# Reading a Leucine-Rich Groove: A Binder Design Tutorial

How does a small protein hold on to a surface that is greasy in the middle and charged at the edges? That is the problem posed by this target, a DUF2867 domain-containing protein from Rhodobacterales. The binder is a 75-residue minibinder. Structures and effects on binding alike are computed here, not measured by experiment.

Target sequence: MMGIEAKEVPHTALLARYVQRPGCYTDAFMCRVRGDISLARFVAAFYTTPLFRLERGVLRVLLARRSTDRQAHALGAGDADSFAVWWMEARTADQLLLCDLSGRTRSWFMVVPRDGATQLWFGSAVVPPGAGIGTPTALARSPQRSRVLALLLAPHRIYSRALLASAARRINAPG

Starting binder sequence: GLADLPDFFRRFRARNRERFGFGNRDGYDNYDRFREYFRRFLREFREFLRRNGDPLAELFYRFARFFFLYRLEFR

A model of the two together, with the target as the first chain:
Amino acid sequence: MMGIEAKEVPHTALLARYVQRPGCYTDAFMCRVRGDISLARFVAAFYTTPLFRLERGVLRVLLARRSTDRQAHALGAGDADSFAVWWMEARTADQLLLCDLSGRTRSWFMVVPRDGATQLWFGSAVVPPGAGIGTPTALARSPQRSRVLALLLAPHRIYSRALLASAARRINAPG
Amino acid sequence: GLADLPDFFRRFRARNRERFGFGNRDGYDNYDRFREYFRRFLREFREFLRRNGDPLAELFYRFARFFFLYRLEFR
Repeated sequence: MMGIEAKEVPHTALLARYVQRPGCYTDAFMCRVRGDISLARFVAAFYTTPLFRLERGVLRVLLARRSTDRQAHALGAGDADSFAVWWMEARTADQLLLCDLSGRTRSWFMVVPRDGATQLWFGSAVVPPGAGIGTPTALARSPQRSRVLALLLAPHRIYSRALLASAARRINAPG
Repeated sequence: GLADLPDFFRRFRARNRERFGFGNRDGYDNYDRFREYFRRFLREFREFLRRNGDPLAELFYRFARFFFLYRLEFR
């Protein structure tokens, strides 16, 4: 793993809005790459790795949701507000927050320039049903849901690290 | 056999397109609709694998269930 570090969600992150929500799960991962890497380049790389293209294939087969590399670049550049099963919830010059088709999850991206390098941040949120941004807080949760989330947590964190590492490798590729 | 998988997926999607349309961004309460879609898919997929006599049918079903549960809860 390309020096992938698990981190607390920064207070300035768009994802931070879910850290304080009752019942929400959040995580964040960070790695460093050489050079000044834009949000657009990071997001485009993330969604066009061979690893992520496998996920895109599953979405095509299961949900008839086609996606192209051009669409991934458009999302990264801010020229589109959706890609495959994800929709933009919020964006700044250096951050992107996406909501998935089910309304259950969030994907978060951030770039931070540091002394000739760039920190690449990728994080996730899992939001209880009915606890979306701008809705009343829902207090009900199922114990079965909590056990399922606990079982999936380690695979999820492994996959998240792999996705971020794959994006970093794609950015660093010679040529 | 497994050569029929593309046809299985196509027929399943066609039968469920109207009931489980997923294009509404403003309705971020699609979780239960996704959950029902995946539950129905897994039931029919398991039957498809069994009918085709695949000796690894239960293993394929368990992998499919794991991926869709992860998809539902984290992706």

On the target, one helix presents V58, L59, L62 and L63, and another presents V148, L149 and L152. Around them lie charged residues such as E55, R65, R104 and R145, plus strand and loop backbone with its own hydrogen-bonding needs. A binder must bury the grease without stranding the polar groups. Each trial below changes the template, meaning the best design so far.

## 1. Helix 2 start, helix 3 end

What happens when G27P, at the start of the binder's helix 2, joins E73Y, near the end of helix 3? The pair brings a predicted loss, and the template stays as it is. Binder E73 forms salt bridges with target R104 and R145 and packs on V148 and L152. Y73 gives up both charge pairs but packs on R145, V148, L149 and L152. P27 touches W87 and G103, where G27 has no steady contact. Binder R13 also loses its packing on V61. These contacts don't show which mutation costs more.

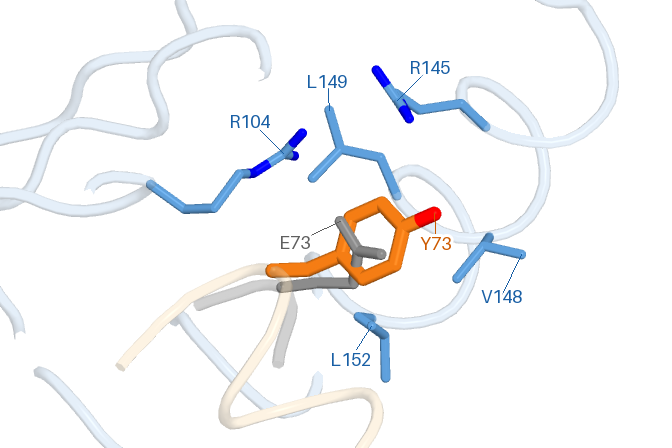
E73Y in close-up, with the old binder side chain in gray, the new one in orange and target residues R104, R145, V148, L149 and L152 in blue. The close-ups each come from a single predicted structure, whose polar contacts are dashed; a bond that most other predictions lack is treated as absent in the text.

## 2. Four positions, two of them aromatic swaps

Can R13Q on helix 1, E58R and F67W on helix 3, and R75F at the chain's end work together? Yes: this is a predicted gain, and all four mutations enter the template. Q13 keeps the hydrogen bond to the backbone of V61, while R58 touches nothing, just as E58 did. W67 packs on V58, L59, L62 and L63 and hydrogen-bonds to E55, where F67 had no steady contact. R75 loses its salt bridge with E55; in its place, F75 packs on L63, V85, D100, L101 and T105. The added aromatic surface probably suits this nonpolar region, though the four changes can't be separated.

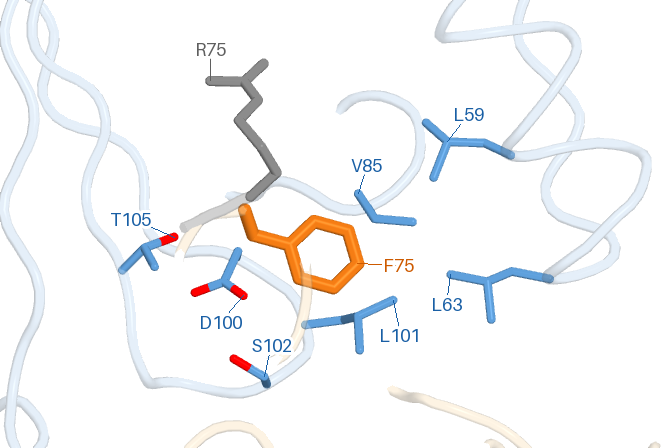
R75F in close-up, with target residues L59, L63, V85, D100, L101, S102 and T105.

## 3. Changing the greasy middle

Does the interface tolerate F41E on helix 2 together with A64F and F66L on helix 3? The combination is expected to reduce affinity sharply, so the template is unchanged. Before the change, F41 and A64 both pack on target L62, and F66 lightly touches L152. Afterwards the model offers no reliable placement, so no new contacts can be read. A negative charge facing L62 is a plausible problem, but the bundle doesn't isolate it.

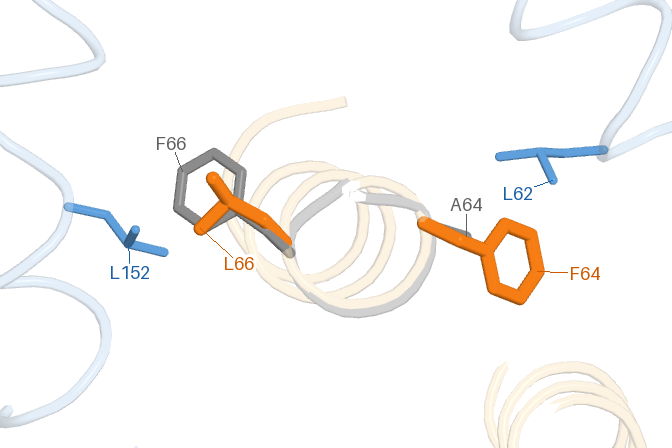
A64F and F66L in close-up, with target residues L62 and L152.

## 4. Two prolines and a tyrosine

What if N24P, in the loop before helix 2, accompanies G27P and E73Y? Predicted affinity is essentially unchanged, and the template stays. P24 packs on W87 just as N24 does, and P27 gains contact with G103. Y73 loses the salt bridge with R104 but still packs on V148, L149 and L152, adding R145. Elsewhere, Y31 loses P129 and L72 loses a backbone hydrogen bond to R104. Gains and losses may simply offset each other.

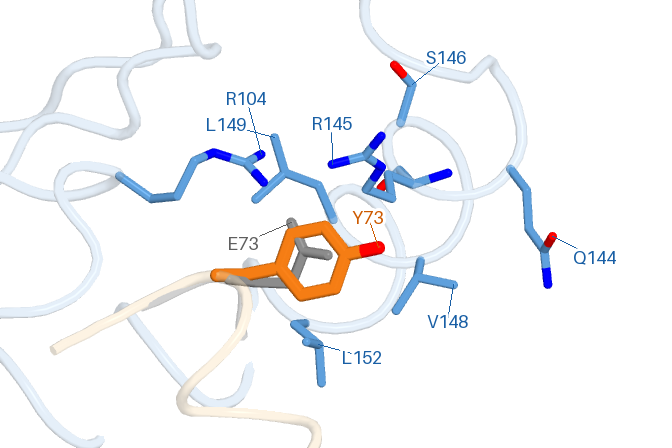
E73Y in close-up, with target residues R104, Q144, R145, S146, V148, L149 and L152.

## 5. A hydroxyl removed, a charge added

How much do F66L, Y70F and L72E, all on helix 3, matter? Together they leave predicted affinity about level, and none is carried forward. L66 loses F66's light touch on L152. F70 still packs on L152 and H156 but lacks the hydroxyl, and with it Y70's hydrogen bond to H156. E72 keeps the backbone bond to R104 and adds a salt bridge with R145, as opposite charges allow. That new pairing may compensate for what is lost.

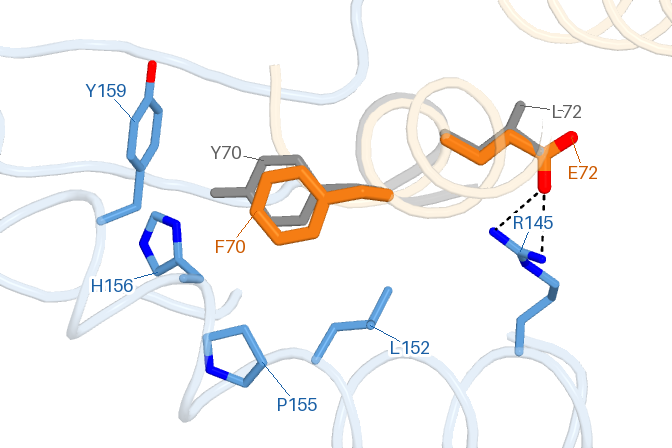
Y70F and L72E in close-up, with target residues R145, L152, P155, H156 and Y159.

## 6. The loop phenylalanine

Is leucine an adequate stand-in for phenylalanine in F22L, made alongside Y70F and L72Y? The trio gives a large predicted loss, and the template holds. L22, in the loop after helix 1, keeps the backbone hydrogen bond to R65 but loses F22's packing on L101. F70 now reaches P155, H156 and Y159, while Y72 packs on D100 and S102. The whole binder shifts, and N30 loses its hydrogen bond to the backbone of L101. Y70F is also part of the neutral trial 5, so the smaller L22 or the bulkier Y72 is the likelier source of trouble.

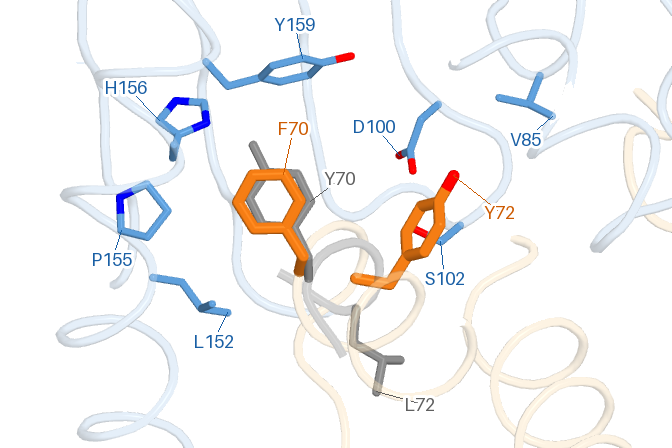
Y70F and L72Y in close-up, with target residues V85, D100, S102, L152, P155, H156 and Y159.

## 7. Charge at two aromatic sites

Would F34D on helix 2 and Y70K on helix 3 pay off beside F9W and F66Y? The set is expected to reduce affinity greatly, and it is not kept. W9 packs on V61 and L62 exactly as F9 does. D34 gains a salt bridge with R65 but loses L101. Y66 reaches P155, H156 and Y159; K70 keeps the hydrogen bond to H156 but not the packing on L152 and H156. The binder also sits differently. One likely cost is placing charge where aromatic rings met nonpolar side chains.

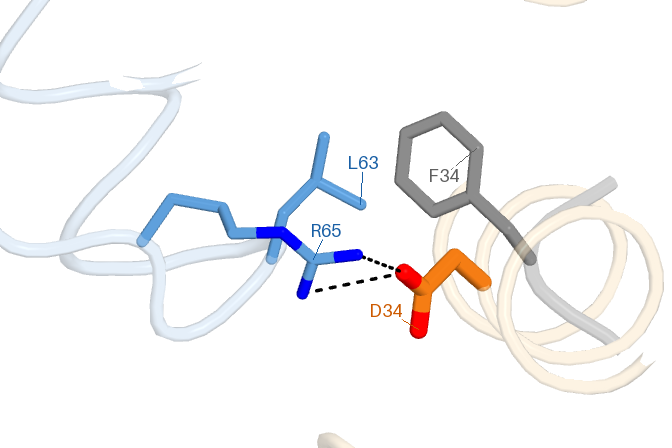
F34D in close-up, with the old binder laid onto the new pose and target residues L63 and R65.

## 8. The first pair on a new template

Do G27P and E73Y behave differently now that W67 and F75 are present? The predicted effect is neutral, and the template remains. P27 packs on W87. Y73 loses the salt bridge with R104, keeps V148, L149 and L152, and gains a hydrogen bond to S146. Meanwhile, Y31 loses its backbone pairing with S102. As in trial 4, the exchange may balance out.

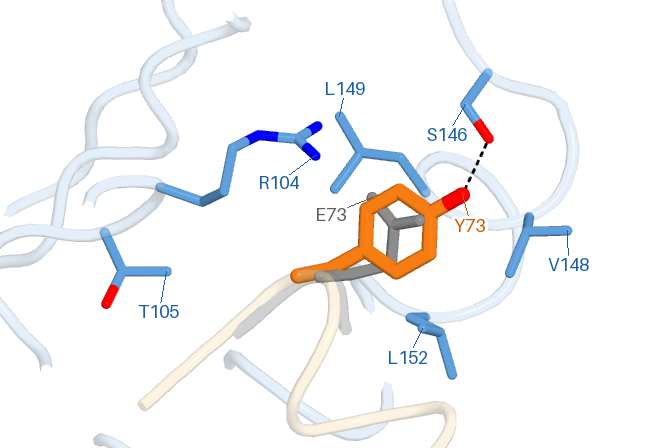
E73Y in close-up, with target residues R104, T105, S146, V148, L149 and L152.

## 9. Small and branched side chains

Could N24I, A64I, R71G and L72V improve the fit? Quite the opposite: a severe predicted loss follows, and all four are dropped. I24 packs on V85, W86 and W87, more than N24's W87 alone, and I64 still packs on L62. G71, however, has no side chain to replace R71's salt bridge with E55, and V72 loses the backbone bond to R104. The binder shifts as well. The lost charge pair is a reasonable suspect, not a proven one.

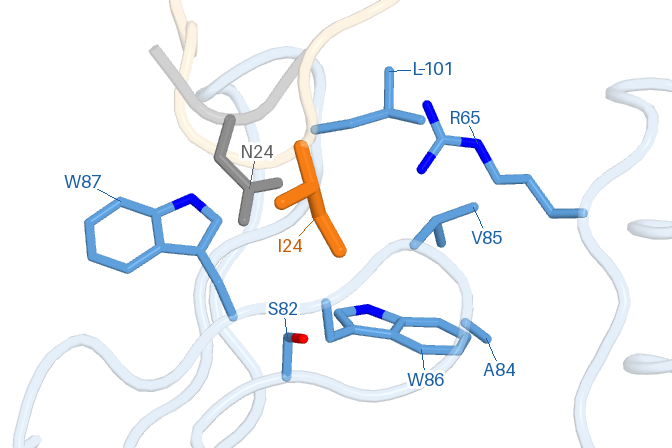
N24I in close-up, with target residues R65, S82, A84, V85, W86, W87 and L101.

## 10. The last residue without its ring

Does position 75 need an aromatic ring, or will F75I do, here with G27Y, Y28V and F60Y? The predicted loss is large, and the template is retained. F75 packs on L63, V85, D100, L101 and T105; I75 has no steady contact at all. Y60 also loses F60's packing on L62, while Y27 and V28 make only glancing contacts. Losing the broad, flat ring at 75 probably contributes.

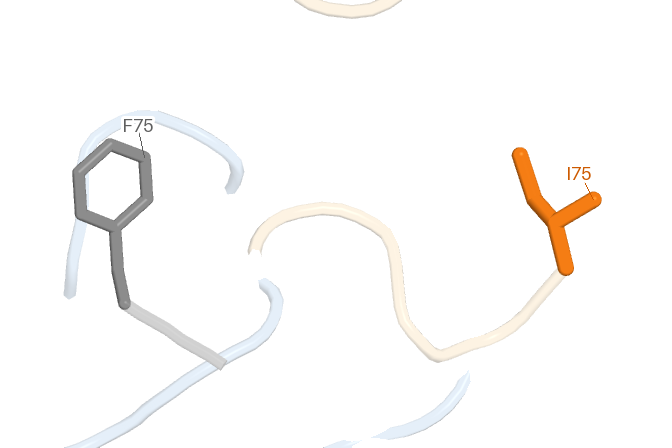
F75I in close-up, with the old binder laid onto the new pose and no target residue close enough to be drawn.

## 11. One proline, not two

What if N24P and E73Y are made while G27 is left alone? Now there is a predicted gain, and both mutations join the template. P24 keeps its packing on W87. Y73 trades the salt bridge with R104 for an aromatic side chain that still packs on V148, L149 and L152. Trial 4 differs only by adding G27P, so that comparison isolates it: proline at 27 makes the prediction worse, perhaps by restricting the backbone.

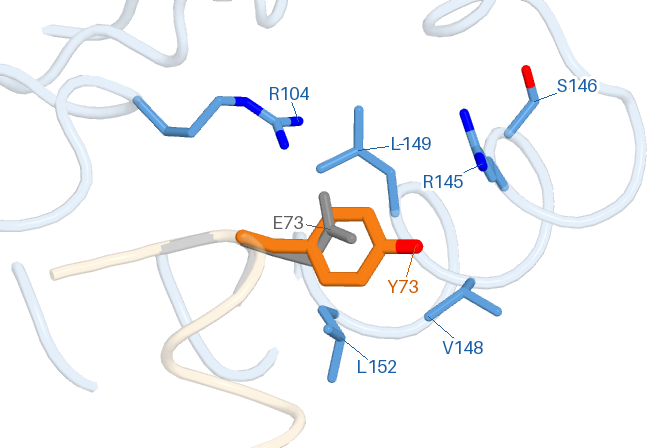
E73Y in close-up, with target residues R104, R145, S146, V148, L149 and L152.

## 12. Trimming the new tyrosine

Can leucine replace the new tyrosine in Y73L, made with P24H, F63Y and R71Q? The bundle is expected to reduce affinity strongly, so the template stands. H24 still packs on W87, and Y63 on V58. L73 keeps L149 and L152 but loses V148. Q71 is neutral and loses the salt bridge with E55, a likely contributor to the drop.

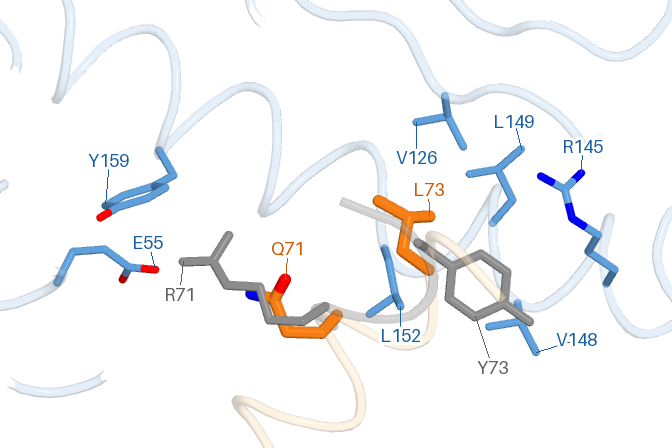
Y73L and R71Q in close-up, with target residues E55, V126, R145, V148, L149, L152 and Y159.

## 13. A helix 2 hydroxyl

What does Y37F do on helix 2, alongside F20L at the end of helix 1 and G27P? Together they produce a predicted loss, and the template is kept. L20 gains packing on L63, and P27 packs on G103. F37 still packs on L63, but without its hydroxyl it cannot hydrogen-bond to the backbone of L62. That missing bond is one plausible cost, with G27P another.

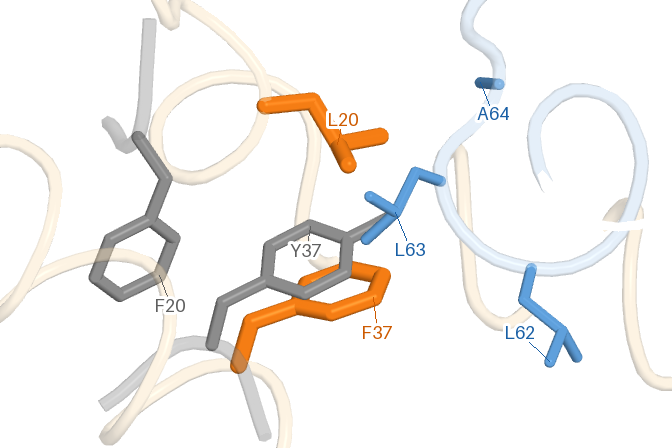
Y37F and F20L in close-up, with target residues L62, L63 and A64.

## 14. Adding a hydroxyl at the end

Will F75Y, differing by one hydroxyl, fare well with Y28T, A64Y and F68W? No: the model predicts a heavy loss, and nothing is carried forward. Y64 still packs on L62, and W68 on L62 and L63. T28 loses packing on W87 and C99 and the hydrogen bond to the backbone of M88. Y75 packs on W86 instead of the L63, V85, D100, L101 and T105 group. The added polarity may suit that pocket poorly.

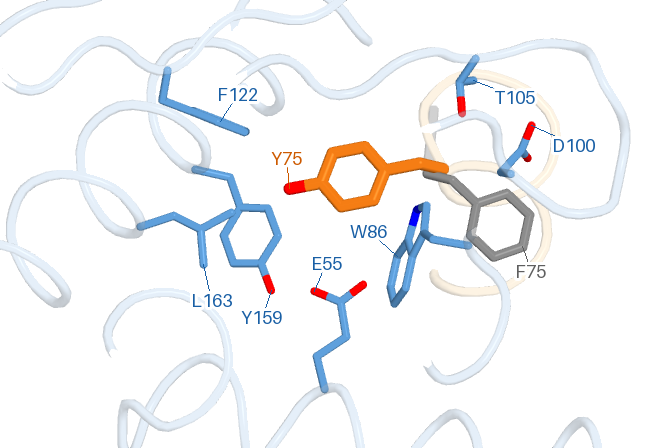
F75Y in close-up, with target residues E55, W86, D100, T105, F122, Y159 and L163.

## 15. Less aromatic bulk on helix 2

Can helix 2 spare two aromatic rings through F38S and F41L? It seems so: the pair is expected to enhance affinity and enters the template. Neither F38 nor S38 touches the target. L41 only grazes L62, where F41 packed on it. N30 gains L101 and F60 gains V61, but these contacts don't fully explain the improvement.

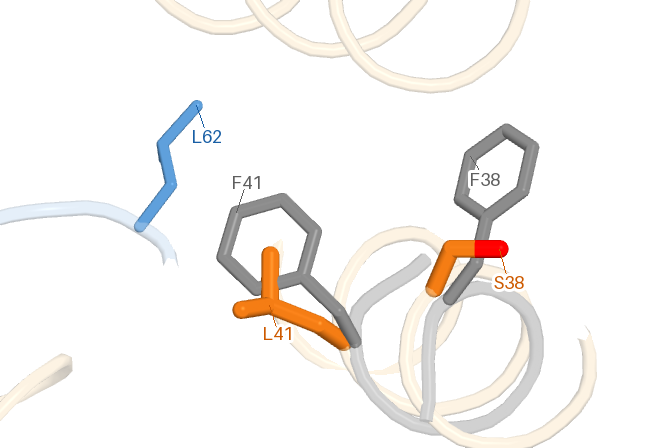
F41L and F38S in close-up, with target residue L62.

## 16. The hydroxyl again

Does Y37F do better with F60V than in its earlier company? Another predicted loss results, and the template is unchanged. F37 keeps L63 but loses packing on L62 and the hydrogen bond to its backbone. V60, much smaller than F60, loses V61 and L62 altogether. Both changes remove contacts, so the loss may be shared.

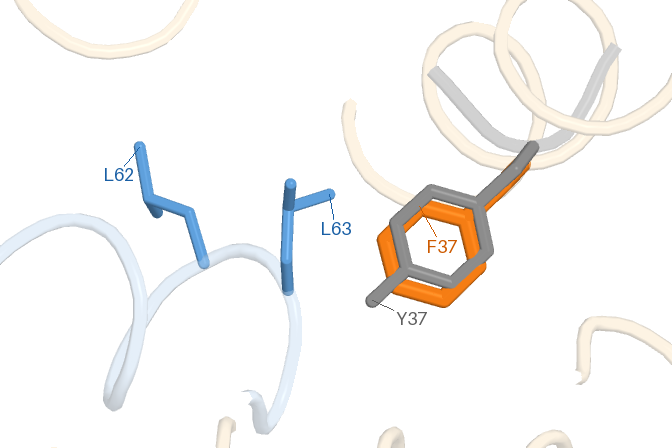
Y37F in close-up, with target residues L62 and L63.

## 17. An acid near an arginine

What follows from Y28D and E36R on helix 2, with F20L on helix 1? A predicted gain, and all three mutations are adopted. D28 exchanges packing on I133 for a salt bridge with R104, a natural match of opposite charges. L20 packs on L63 and A64, where F20 had no steady contact. R36, like E36, touches nothing. The new charge pair probably helps, though the trio isn't separated.

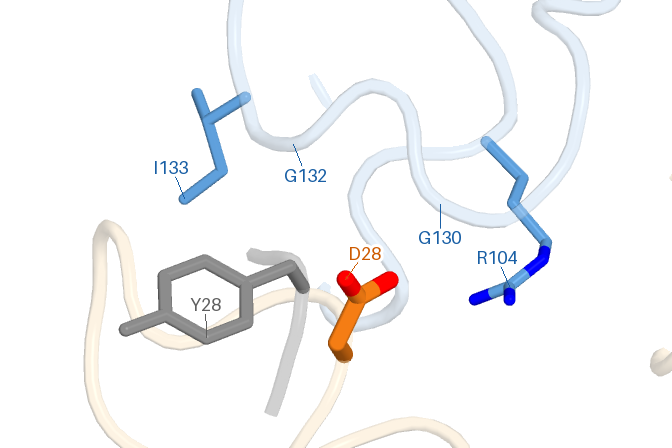
Y28D in close-up, with target residues R104, G130, G132 and I133.

## What this target wants

The template after trial 17 is the best design overall, with a large predicted gain over the start.

Final binder sequence: GLADLPDFFRRFQARNRERLGFGPRDGDDNYDRFRRYSRRLLREFREFLRRNGDPLARLFYRFARFWFLYRLYFF

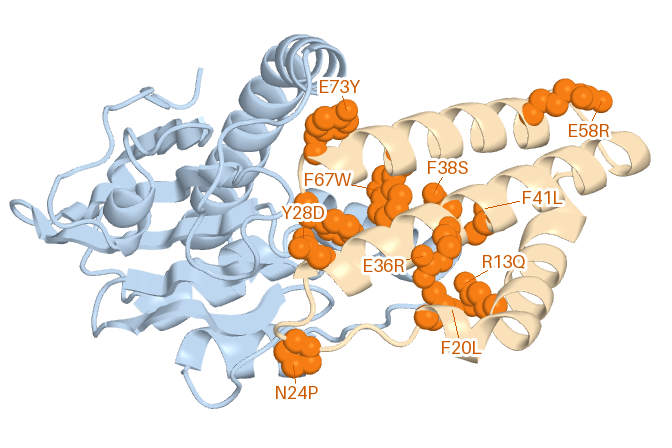
The whole final complex, with the target in pale blue, the binder in pale orange and side chains that differ from the start as orange spheres.

The predictions favor a broad nonpolar core with a few well-placed polar contacts. At the binder's chain end, F75 fills the region around V85 and L101; isoleucine and tyrosine there both appear in heavily losing bundles. F74 and Y73 cover V148, L149 and L152, while W67 and F60 cover the V58 to L62 helix. Position 60 seems to want its full phenylalanine, since both tyrosine and valine lose contacts.

Polar groups earn their place where they have a partner. Y37 reaches the backbone of L62, and both trials removing its hydroxyl score worse. R71 pairs with E55, and both bundles that break this pair lose heavily. D28 pairs with R104, whereas valine and threonine at 28 fall in losing sets. Y70's hydroxyl looks less critical, since one bundle without it is neutral.

What to avoid is clearest at G27, where proline is unfavorable in the one direct comparison. Charge at 34 or 41, and larger side chains at A64, are best treated with caution: each appears only in badly losing bundles, so the blame remains shared.